# Mutating a minibinder against a methylated-DNA–[protein]-cysteine S-methyltransferase

The target is methylated-DNA–[protein]-cysteine S-methyltransferase from Lactobacillus acetotolerans.

Target sequence: MGKEGCAKLSLRTFYPDSALIWNPQVLVPYIQELKEYFAGTRKNFTLPIEINKVCSPFQQQVLEKVAQIPYGKTVSYGKITAAINNPGAIRAVAHAVALNPVLFFIPCHRVILNNGKVGKYRLGTKVKARLINLEKSYSHDNS

Starting binder, our first reference: MSEIARMLERMKERFDDPRLTEVLDLIAKAREYGLPELIEFYMLALEDIAEETDDEEMREAIEQLLREIEENQ

Computed backbone of the complex, before any changes:
């Protein structure tokens, strides 16, 4: 694994916030998994994602729980907060989710408001709703 | 440089809006890597920006970009 390609690749491809060099050959497997995901044939990403250099320990804890939400399911911010055993931290959890540095690969679109409404998303509510519906439509296929 | 690529660059220069700039850059990347399904999602993000902005010139430019993407997809 190491620091050389995988995490830098994911961050650099979709979130150009640094002057680090990308290598297109490292990007190819991640792009292929995204193509499969949006086509509905891939439900789980298998390639390594390393976020410890861009995320605080608290944010990493939150995003680890987010990563455990199954394809086609949603979980409330309240449930994520309870899962990290920090019941007073719901605003901090929502902030950590909003700052997810690797959309799609870490599925923050699966975290919804306690009242069941979709809520905010980095790319807007329409994108979030579309991702939730995409996963829901392919979850009933069971193929 | 394609027409869409030219439009993306001109819009980033014309409008000093960080949210719009992020989505335009994401569209450029999705085009570069051949991810048409992802472009469709970013078009929804553009629609959200167009609905929320009170800048009529920005709304019109977004609508023109959306039409151009649809015609070339």
């Amino acid at each position: 694994m190491g620091k050389e390609g995988c995490a830098k690749l994911s961050l650099r491809t979709f979130y150009p916030d640094s002057a680090l060099i990308w290598n297109p050959q490292v990007l190819v497997p991640y792009i292929q998994e995204l193509k499969e995901y949006f086509a509905g044939t891939r439900k789980n990403f298998t390639l390594p994602i390393e976020i410890n250099k861009v995320c605080s320990p608290f944010q990493q804890q939150v995003l680890e729980k987010v990563a455990q939400i199954p394809y086609g399911k949603t979980v409330s911010y309240g449930k994520i907060t309870a899962a990290i055993n920090n019941p007073g931290a719901i605003r901090a959890v929502a902030h950590a989710v909003a700052l997810n540095p690797v959309l799609f690969f870490i599925p923050c679109h699966r975290v919804i408001l306690n009242n069941g409404k979709v809520g905010k998303y980095r790319l807007g509510t329409k994108v979030k709703a579309r991702l939730i519906n995409l996963e829901k439509s392919y979850s009933h296929d069971n193929s | 440089m394609s027409e869409i690529a030219r439009m993306l660059e001109r819009m980033k220069e014309r409008f000093d809006d960080p949210r719009l700039t992020e989505v335009l850059d994401l569209i450029a990347k999705a085009r570069e890597y051949g991810l048409p399904e992802l472009i469709e999602f970013y078009m929804l993000a553009l629609e959200d920006i167009a609905e929320e902005t009170d800048d009529e010139e920005m709304r019109e430019a977004i609508e023109q970009l959306l039409r151009e993407i649809e015609e070339n997809q």

All structures and binding outcomes here are computed predictions, not measurements.

## Isoleucine in place of Leu26, aspartate in place of Glu37

Our model suggests that isoleucine in place of the binder's Leu26, with aspartate in place of Glu37, hinders recognition of the target. Leu26 packs against the target's Phe14 and Leu123, whereas isoleucine, branched closer to the backbone, only grazes Leu11 and Tyr15. Asp37 sits more firmly against the target's Phe38 than glutamate does. The lost leucine packing is the likelier cost, though the two mutations are not separated. We keep the starting design.

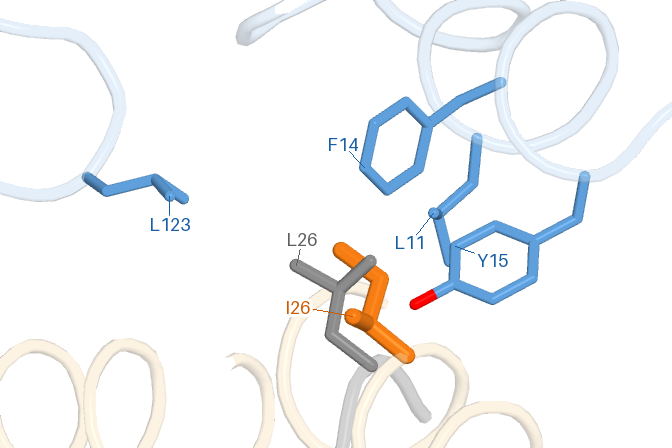
Isoleucine in place of Leu26 near the target's Leu11, Phe14, Tyr15 and Leu123, with the old side chain gray, the new one orange and target residues blue. Dashes in these pictures mark polar contacts in a single prediction; the text counts only contacts that most of the models share.

## Arginine in place of Lys29, methionine in place of Leu35

Probably, arginine in place of Lys29 and methionine in place of Leu35 leave the binder holding the target more tightly. From the loop between the binder's second and third helices, Leu35 touches the target's Ile31 and Lys35. The longer, flexible methionine keeps both and also reaches Leu34 on the same target helix. Arg29 merely brushes the target's Thr13 and Trp22, where lysine has no lasting contact. Methionine offers the more obvious explanation, but the gain belongs to the pair, and this mutant becomes the reference.

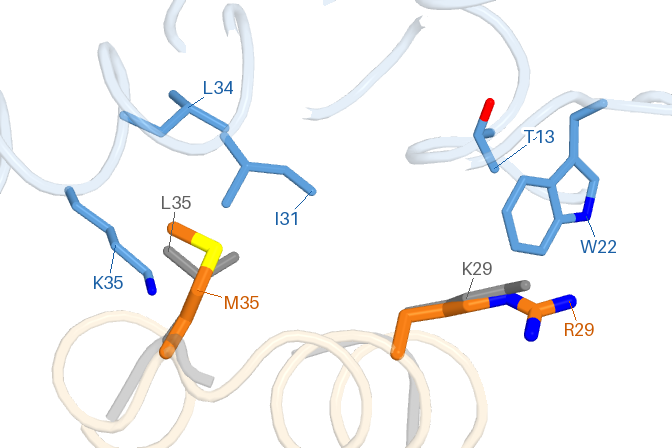
Methionine in place of Leu35 and arginine in place of Lys29, with the target's Thr13, Trp22, Ile31, Leu34 and Lys35.

## Asparagine in place of Tyr42, valine in place of Leu44

The binder bearing asparagine in place of Tyr42 and valine in place of Leu44 is predicted to engage the target far less tightly than the reference does. In the reference, these third-helix residues cover the target's Leu123 (Tyr42) and Lys126, Val127 and Arg130 (Leu44). Both replacements are smaller, so they plausibly strip away nonpolar packing. The mutant cannot be placed reliably on the target, however, so there are no new contacts to interpret. We discard it.

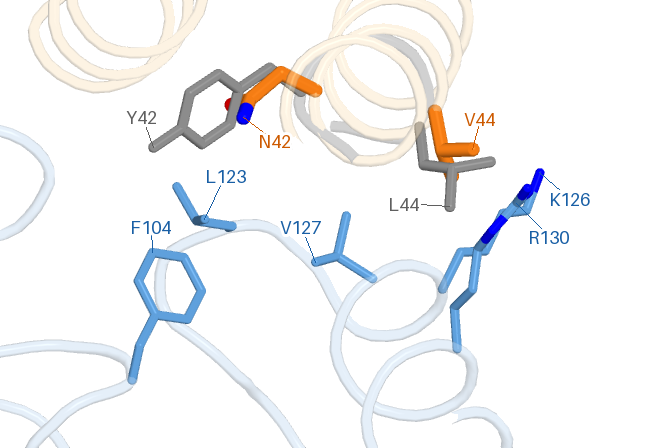
Valine in place of Leu44 and asparagine in place of Tyr42, with the target's Phe104, Leu123, Lys126, Val127 and Arg130.

## Serine in place of Asp25, arginine in place of Tyr33

Incorporating serine in place of Asp25 and arginine in place of Tyr33 is expected to reduce affinity. Ser25 settles against the target's Pro16, which aspartate hardly reaches. Tyr33 lies against the target's Trp22 and Ile31, and arginine retains only Ile31. A charged, flexible chain may be a poor substitute for a ring on this nonpolar patch, although serine could share the blame. The reference stands.

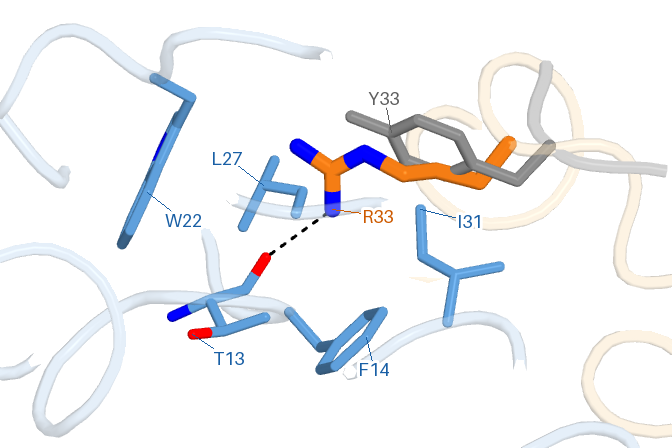
Arginine in place of Tyr33, with the target's Thr13, Phe14, Trp22, Leu27 and Ile31.

## Glutamine in place of Leu44

Glutamine in place of Leu44, within the binding region, strongly disfavors binding in the model. Of leucine's target partners, Lys126, Val127 and Arg130, only Arg130 remains. The damage also spreads: the binder's Ala45 leaves the target's Leu123, and its Asp48 loses the hydrogen bonds to the backbone of the target's Thr125 and Lys126. A new backbone hydrogen bond from the binder's Gly34 to the target's Lys35 does not compensate. I infer that leucine's fit against valine and the aliphatic stems of lysine and arginine helps seat this whole stretch of helix. Leucine stays.

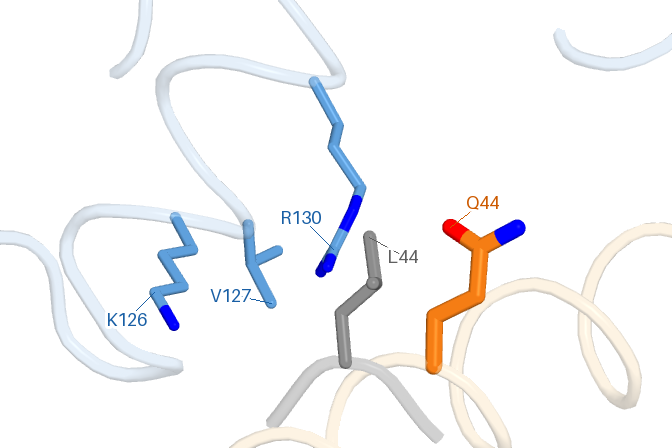
Glutamine in place of Leu44, with the target's Lys126, Val127 and Arg130.

## Aspartate in place of Glu22, tyrosine in place of Glu37

The model suggests that aspartate in place of Glu22, with tyrosine in place of Glu37, impairs recognition. Glu22 forms a salt bridge with the target's Arg122. Aspartate, one methylene shorter, loses it and only skims the target's Pro16. Tyr37 adds the target's Ala39 to the existing Phe38 contact, while the binder's Met35 slips off the target's Ile31. Either loss could matter, and we take neither mutation forward.

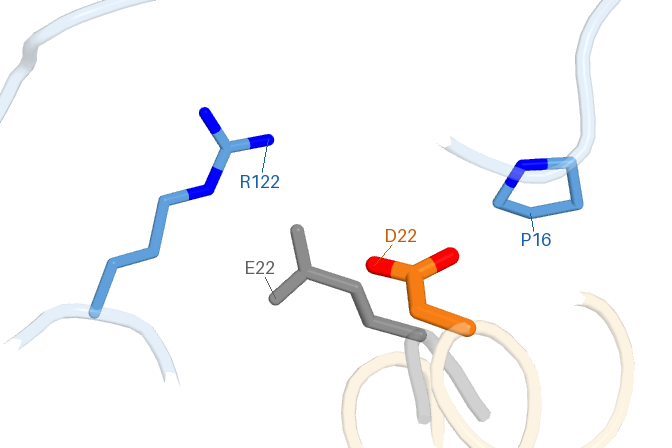
Aspartate in place of Glu22, with the target's Pro16 and Arg122.

## Aspartate in place of Glu51

Aspartate in place of Glu51 probably leaves the binder holding on about as tightly as before. Both acids form a salt bridge with the target's Lys126, presumably because the flexible lysine can accommodate either length. With nothing gained, we retain glutamate.

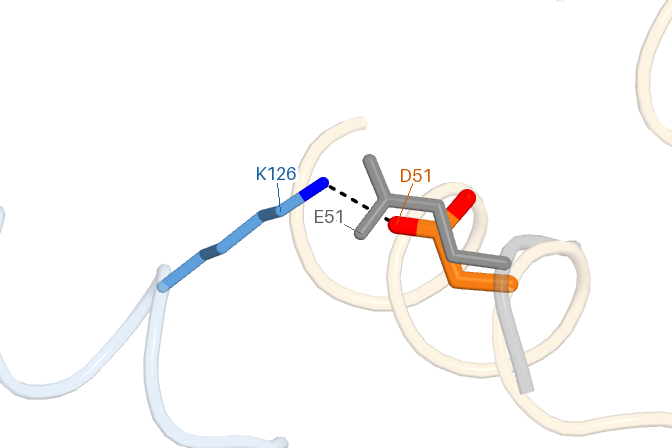
Aspartate in place of Glu51, with the target's Lys126.

## Phenylalanine in place of Tyr33

The binder bearing phenylalanine in place of Tyr33 is predicted to engage the target about as tightly as the reference does. The ring stays on the target's Ile31, the Trp22 contact drops out, and a backbone hydrogen bond to the target's Lys35 appears. The hydroxyl seems dispensable, but removing it brings no advantage, so tyrosine remains.

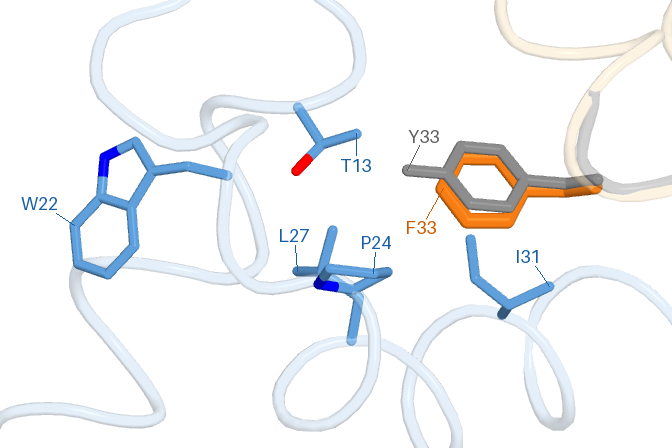
Phenylalanine in place of Tyr33, with the target's Thr13, Trp22, Pro24, Leu27 and Ile31.

## Glutamate in place of Asp48

Incorporating glutamate in place of Asp48 is expected to boost affinity. Aspartate already rests against the target's Lys126 and hydrogen-bonds to the backbone of Thr125 and Lys126. These residues begin a target helix, where exposed backbone NH groups welcome a carboxylate. Glutamate preserves all this and adds packing against the target's Gly124, so its extra reach probably lets it cap the helix more snugly. This mutant is the new reference.

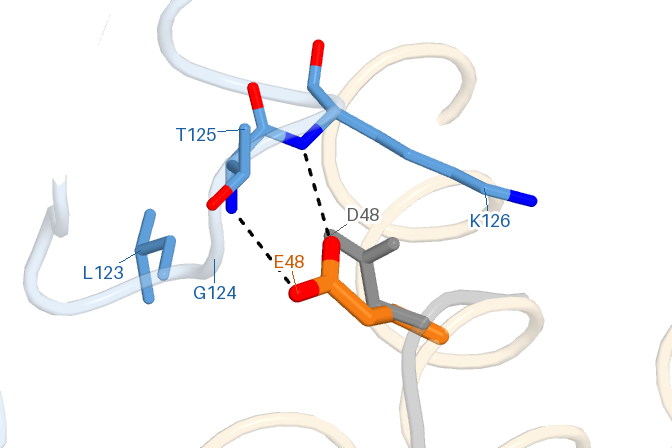
Glutamate in place of Asp48, with the target's Leu123, Gly124, Thr125 and Lys126.

## Tryptophan in place of Tyr42, proline in place of Glu48

Tryptophan in place of Tyr42 and proline in place of Glu48 together strongly disfavor binding in the model. Trp42 keeps the target's Leu123 and reaches Phe104, but the binder's Leu38 loses its own contact with Phe104. Pro48 gives up all of glutamate's packing and backbone hydrogen bonds, and may also distort the binder's helix. I suspect the proline most, though tryptophan is not tested alone. We keep neither.

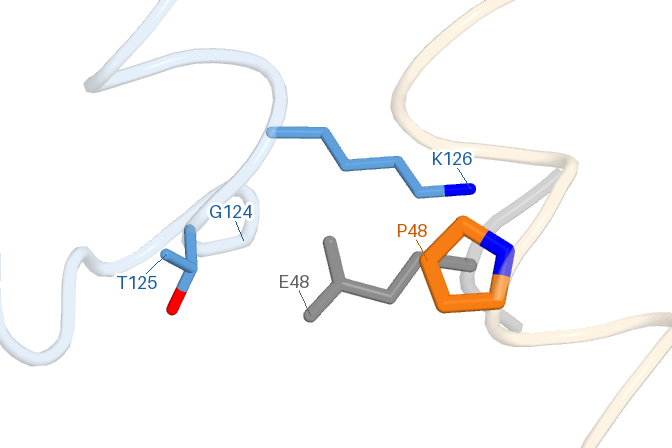
Proline in place of Glu48, with the target's Gly124, Thr125 and Lys126.

## Tryptophan in place of Tyr33

Our model suggests that tryptophan in place of Tyr33 has little effect on recognition. In the current reference, tyrosine touches the target's Ile31 and makes the backbone hydrogen bond to Lys35. Tryptophan keeps both and spreads onto the target's Trp22 and Leu27, yet the extra contact brings no clear benefit. All three aromatic residues appear to serve about equally, and we stay with tyrosine.

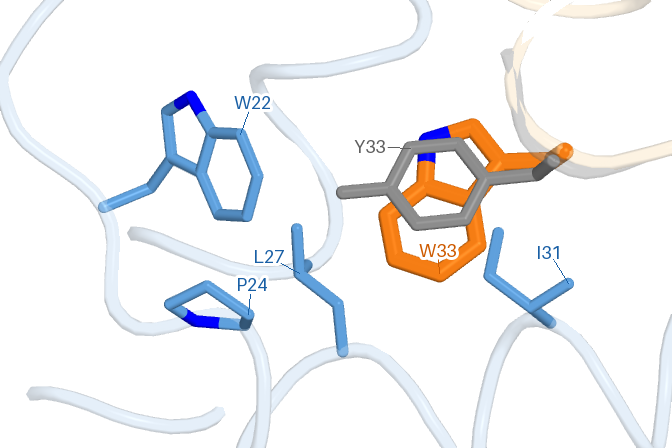
Tryptophan in place of Tyr33, with the target's Trp22, Pro24, Leu27 and Ile31.

## Isoleucine in place of Leu38, proline in place of Glu56

Isoleucine in place of the binder's Leu38, with proline in place of Glu56, probably tightens binding. Isoleucine meets the same target rings as leucine, Phe38 and Phe104, and neither residue at position 56, in the fourth helix, holds a contact with the target. The contacts therefore do not explain the gain. A subtly better fit or a stiffer binder is possible. Both mutations enter the reference.

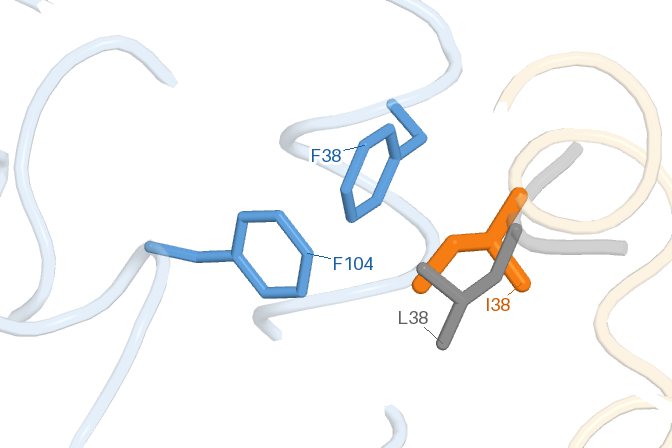
Isoleucine in place of the binder's Leu38, with the target's Phe38 and Phe104.

## Phenylalanine in place of Leu44, aspartate in place of Glu47

The binder bearing phenylalanine in place of Leu44 and aspartate in place of Glu47 is predicted to engage the target far less tightly than the reference does. Asp47 preserves the salt bridge to the target's Lys126. Phe44, however, loses leucine's packing on that lysine and keeps only Arg130. The binder's Phe41 also comes off the target's Val127, although its Leu26 regains the target's Phe14. Aspartate may contribute, but alongside the valine and glutamine mutants, this suggests that position 44 needs leucine's shape as well as its hydrophobicity. The reference is unchanged.

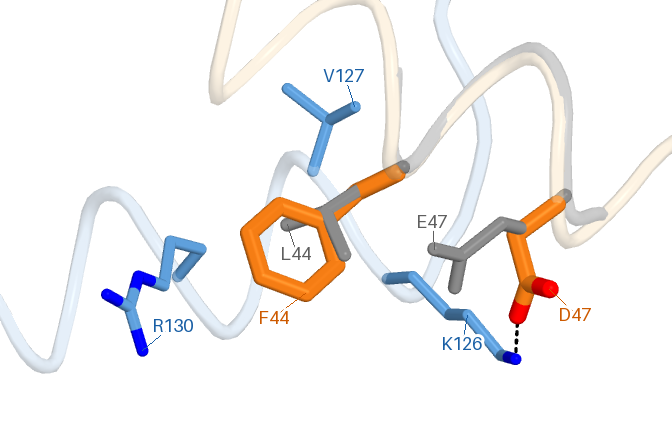
Phenylalanine in place of Leu44 and aspartate in place of Glu47, with the target's Lys126, Val127 and Arg130.

## Lysine in place of Glu47

Incorporating lysine in place of Glu47 is expected to lower affinity. The salt bridge to the target's Lys126 disappears, and the new side chain finds no steady partner. Reversing the charge likely replaces an attraction with a repulsion, so we keep glutamate.

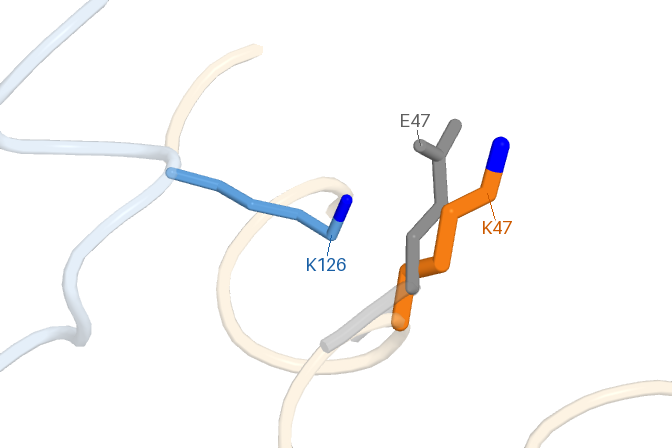
Lysine in place of Glu47, with the target's Lys126.

## Leucine in place of Gly34, glutamate in place of Phe41

Leucine in place of Gly34 and glutamate in place of Phe41 are together computed to disfavor binding strongly. The binder's Phe41 nests among the target's Phe38, Val127, Arg130, Leu131 and Leu134. Glutamate gains a salt bridge to Arg130 and still touches Phe38, but abandons the valine and both leucines. Position 34 keeps its backbone hydrogen bond to the target's Lys35. Putting a charge in this greasy pocket is the likely cost, though losing a loop glycine could add strain. We drop both mutations.

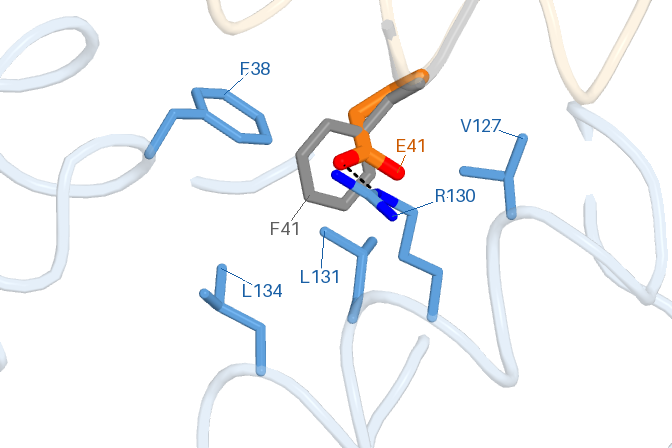
Glutamate in place of Phe41, with the target's Phe38, Val127, Arg130, Leu131 and Leu134.

## Isoleucine in place of Arg29

The model suggests that isoleucine in place of Arg29 leaves recognition essentially unchanged. Arginine has no persistent target contact in the current reference, while isoleucine packs against the target's Tyr15 and Trp22. As at position 33, extra contact near Trp22 seems to count for little. Arginine stays.

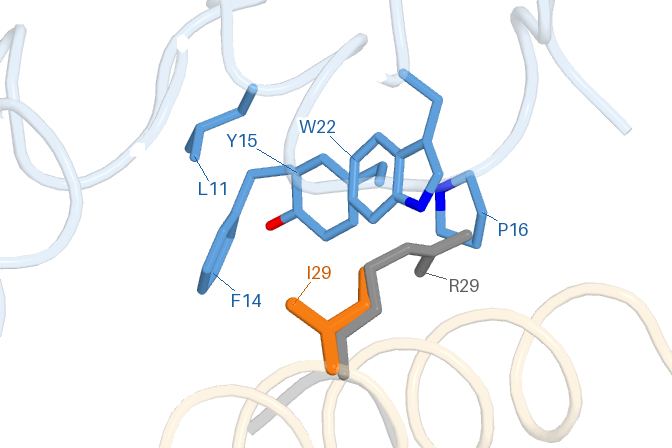
Isoleucine in place of Arg29, with the target's Leu11, Phe14, Tyr15, Pro16 and Trp22.

## Lysine in place of Glu37

Probably, lysine in place of Glu37 leaves the binder gripping the target more tightly. Both residues lie against the target's Phe38 and Ala39 here, and the binder's Gly34 actually loses its backbone hydrogen bond to the target's Lys35. The contacts do not account for the improvement, though longer-range electrostatics might. This mutant becomes the reference.

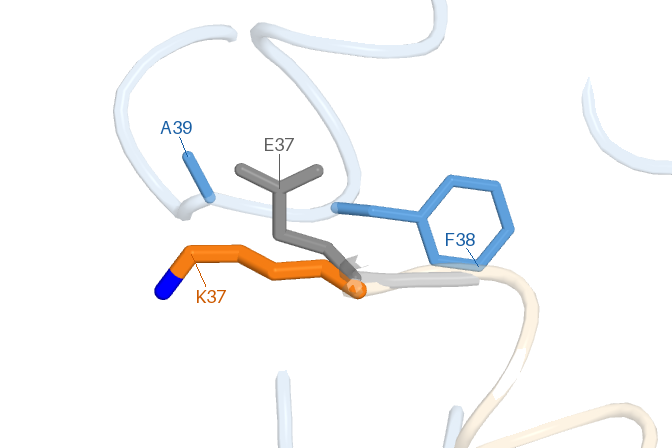
Lysine in place of Glu37, with the target's Phe38 and Ala39.

## The resulting design

The best design is this last reference, which carries Arg29, Met35, Lys37, Ile38, Glu48 and Pro56. It is predicted to bind far better than the starting design, with a confidently modelled interface.

Final sequence: MSEIARMLERMKERFDDPRLTEVLDLIARAREYGMPKIIEFYMLALEEIAEETDDPEMREAIEQLLREIEENQ

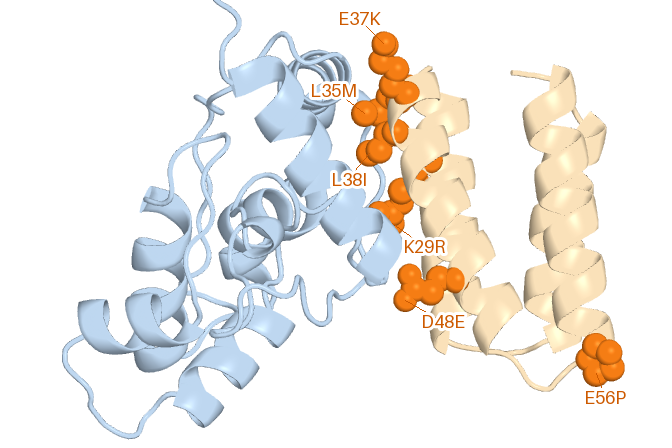
The final complex, with the target pale blue, the binder pale orange and the side chains that differ from the start as orange spheres.

## What the target wants from a binder

The predictions favor a nonpolar core along the binder's third helix. Phe41 fills the pocket around the target's Phe38, Val127, Leu131 and Leu134, Ile38 meets the target's Phe38 and Phe104, and Tyr42 and Ala45 cover the target's Leu123. Leucine is favored at position 44, against the target's Lys126 and Arg130, since every mutant replacing it fares far worse.

Beside this core, they favor acids. Glutamate at 48 caps the target helix at Thr125 and Lys126, acids at 47 and 51 pair with Lys126, and glutamate at 22 reaches the target's Arg122. Elsewhere they support leucine at 26, any of the three aromatics tried at 33, methionine at 35 (tested only with Arg29) and lysine at 37.

They argue against a positive charge at 47 and, less certainly because these come from paired mutations, against proline at 48, a charge at 33 or 41, a small polar residue at 42 and a shorter acid at 22. Simply adding contacts near the target's Trp22 brings no predicted reward.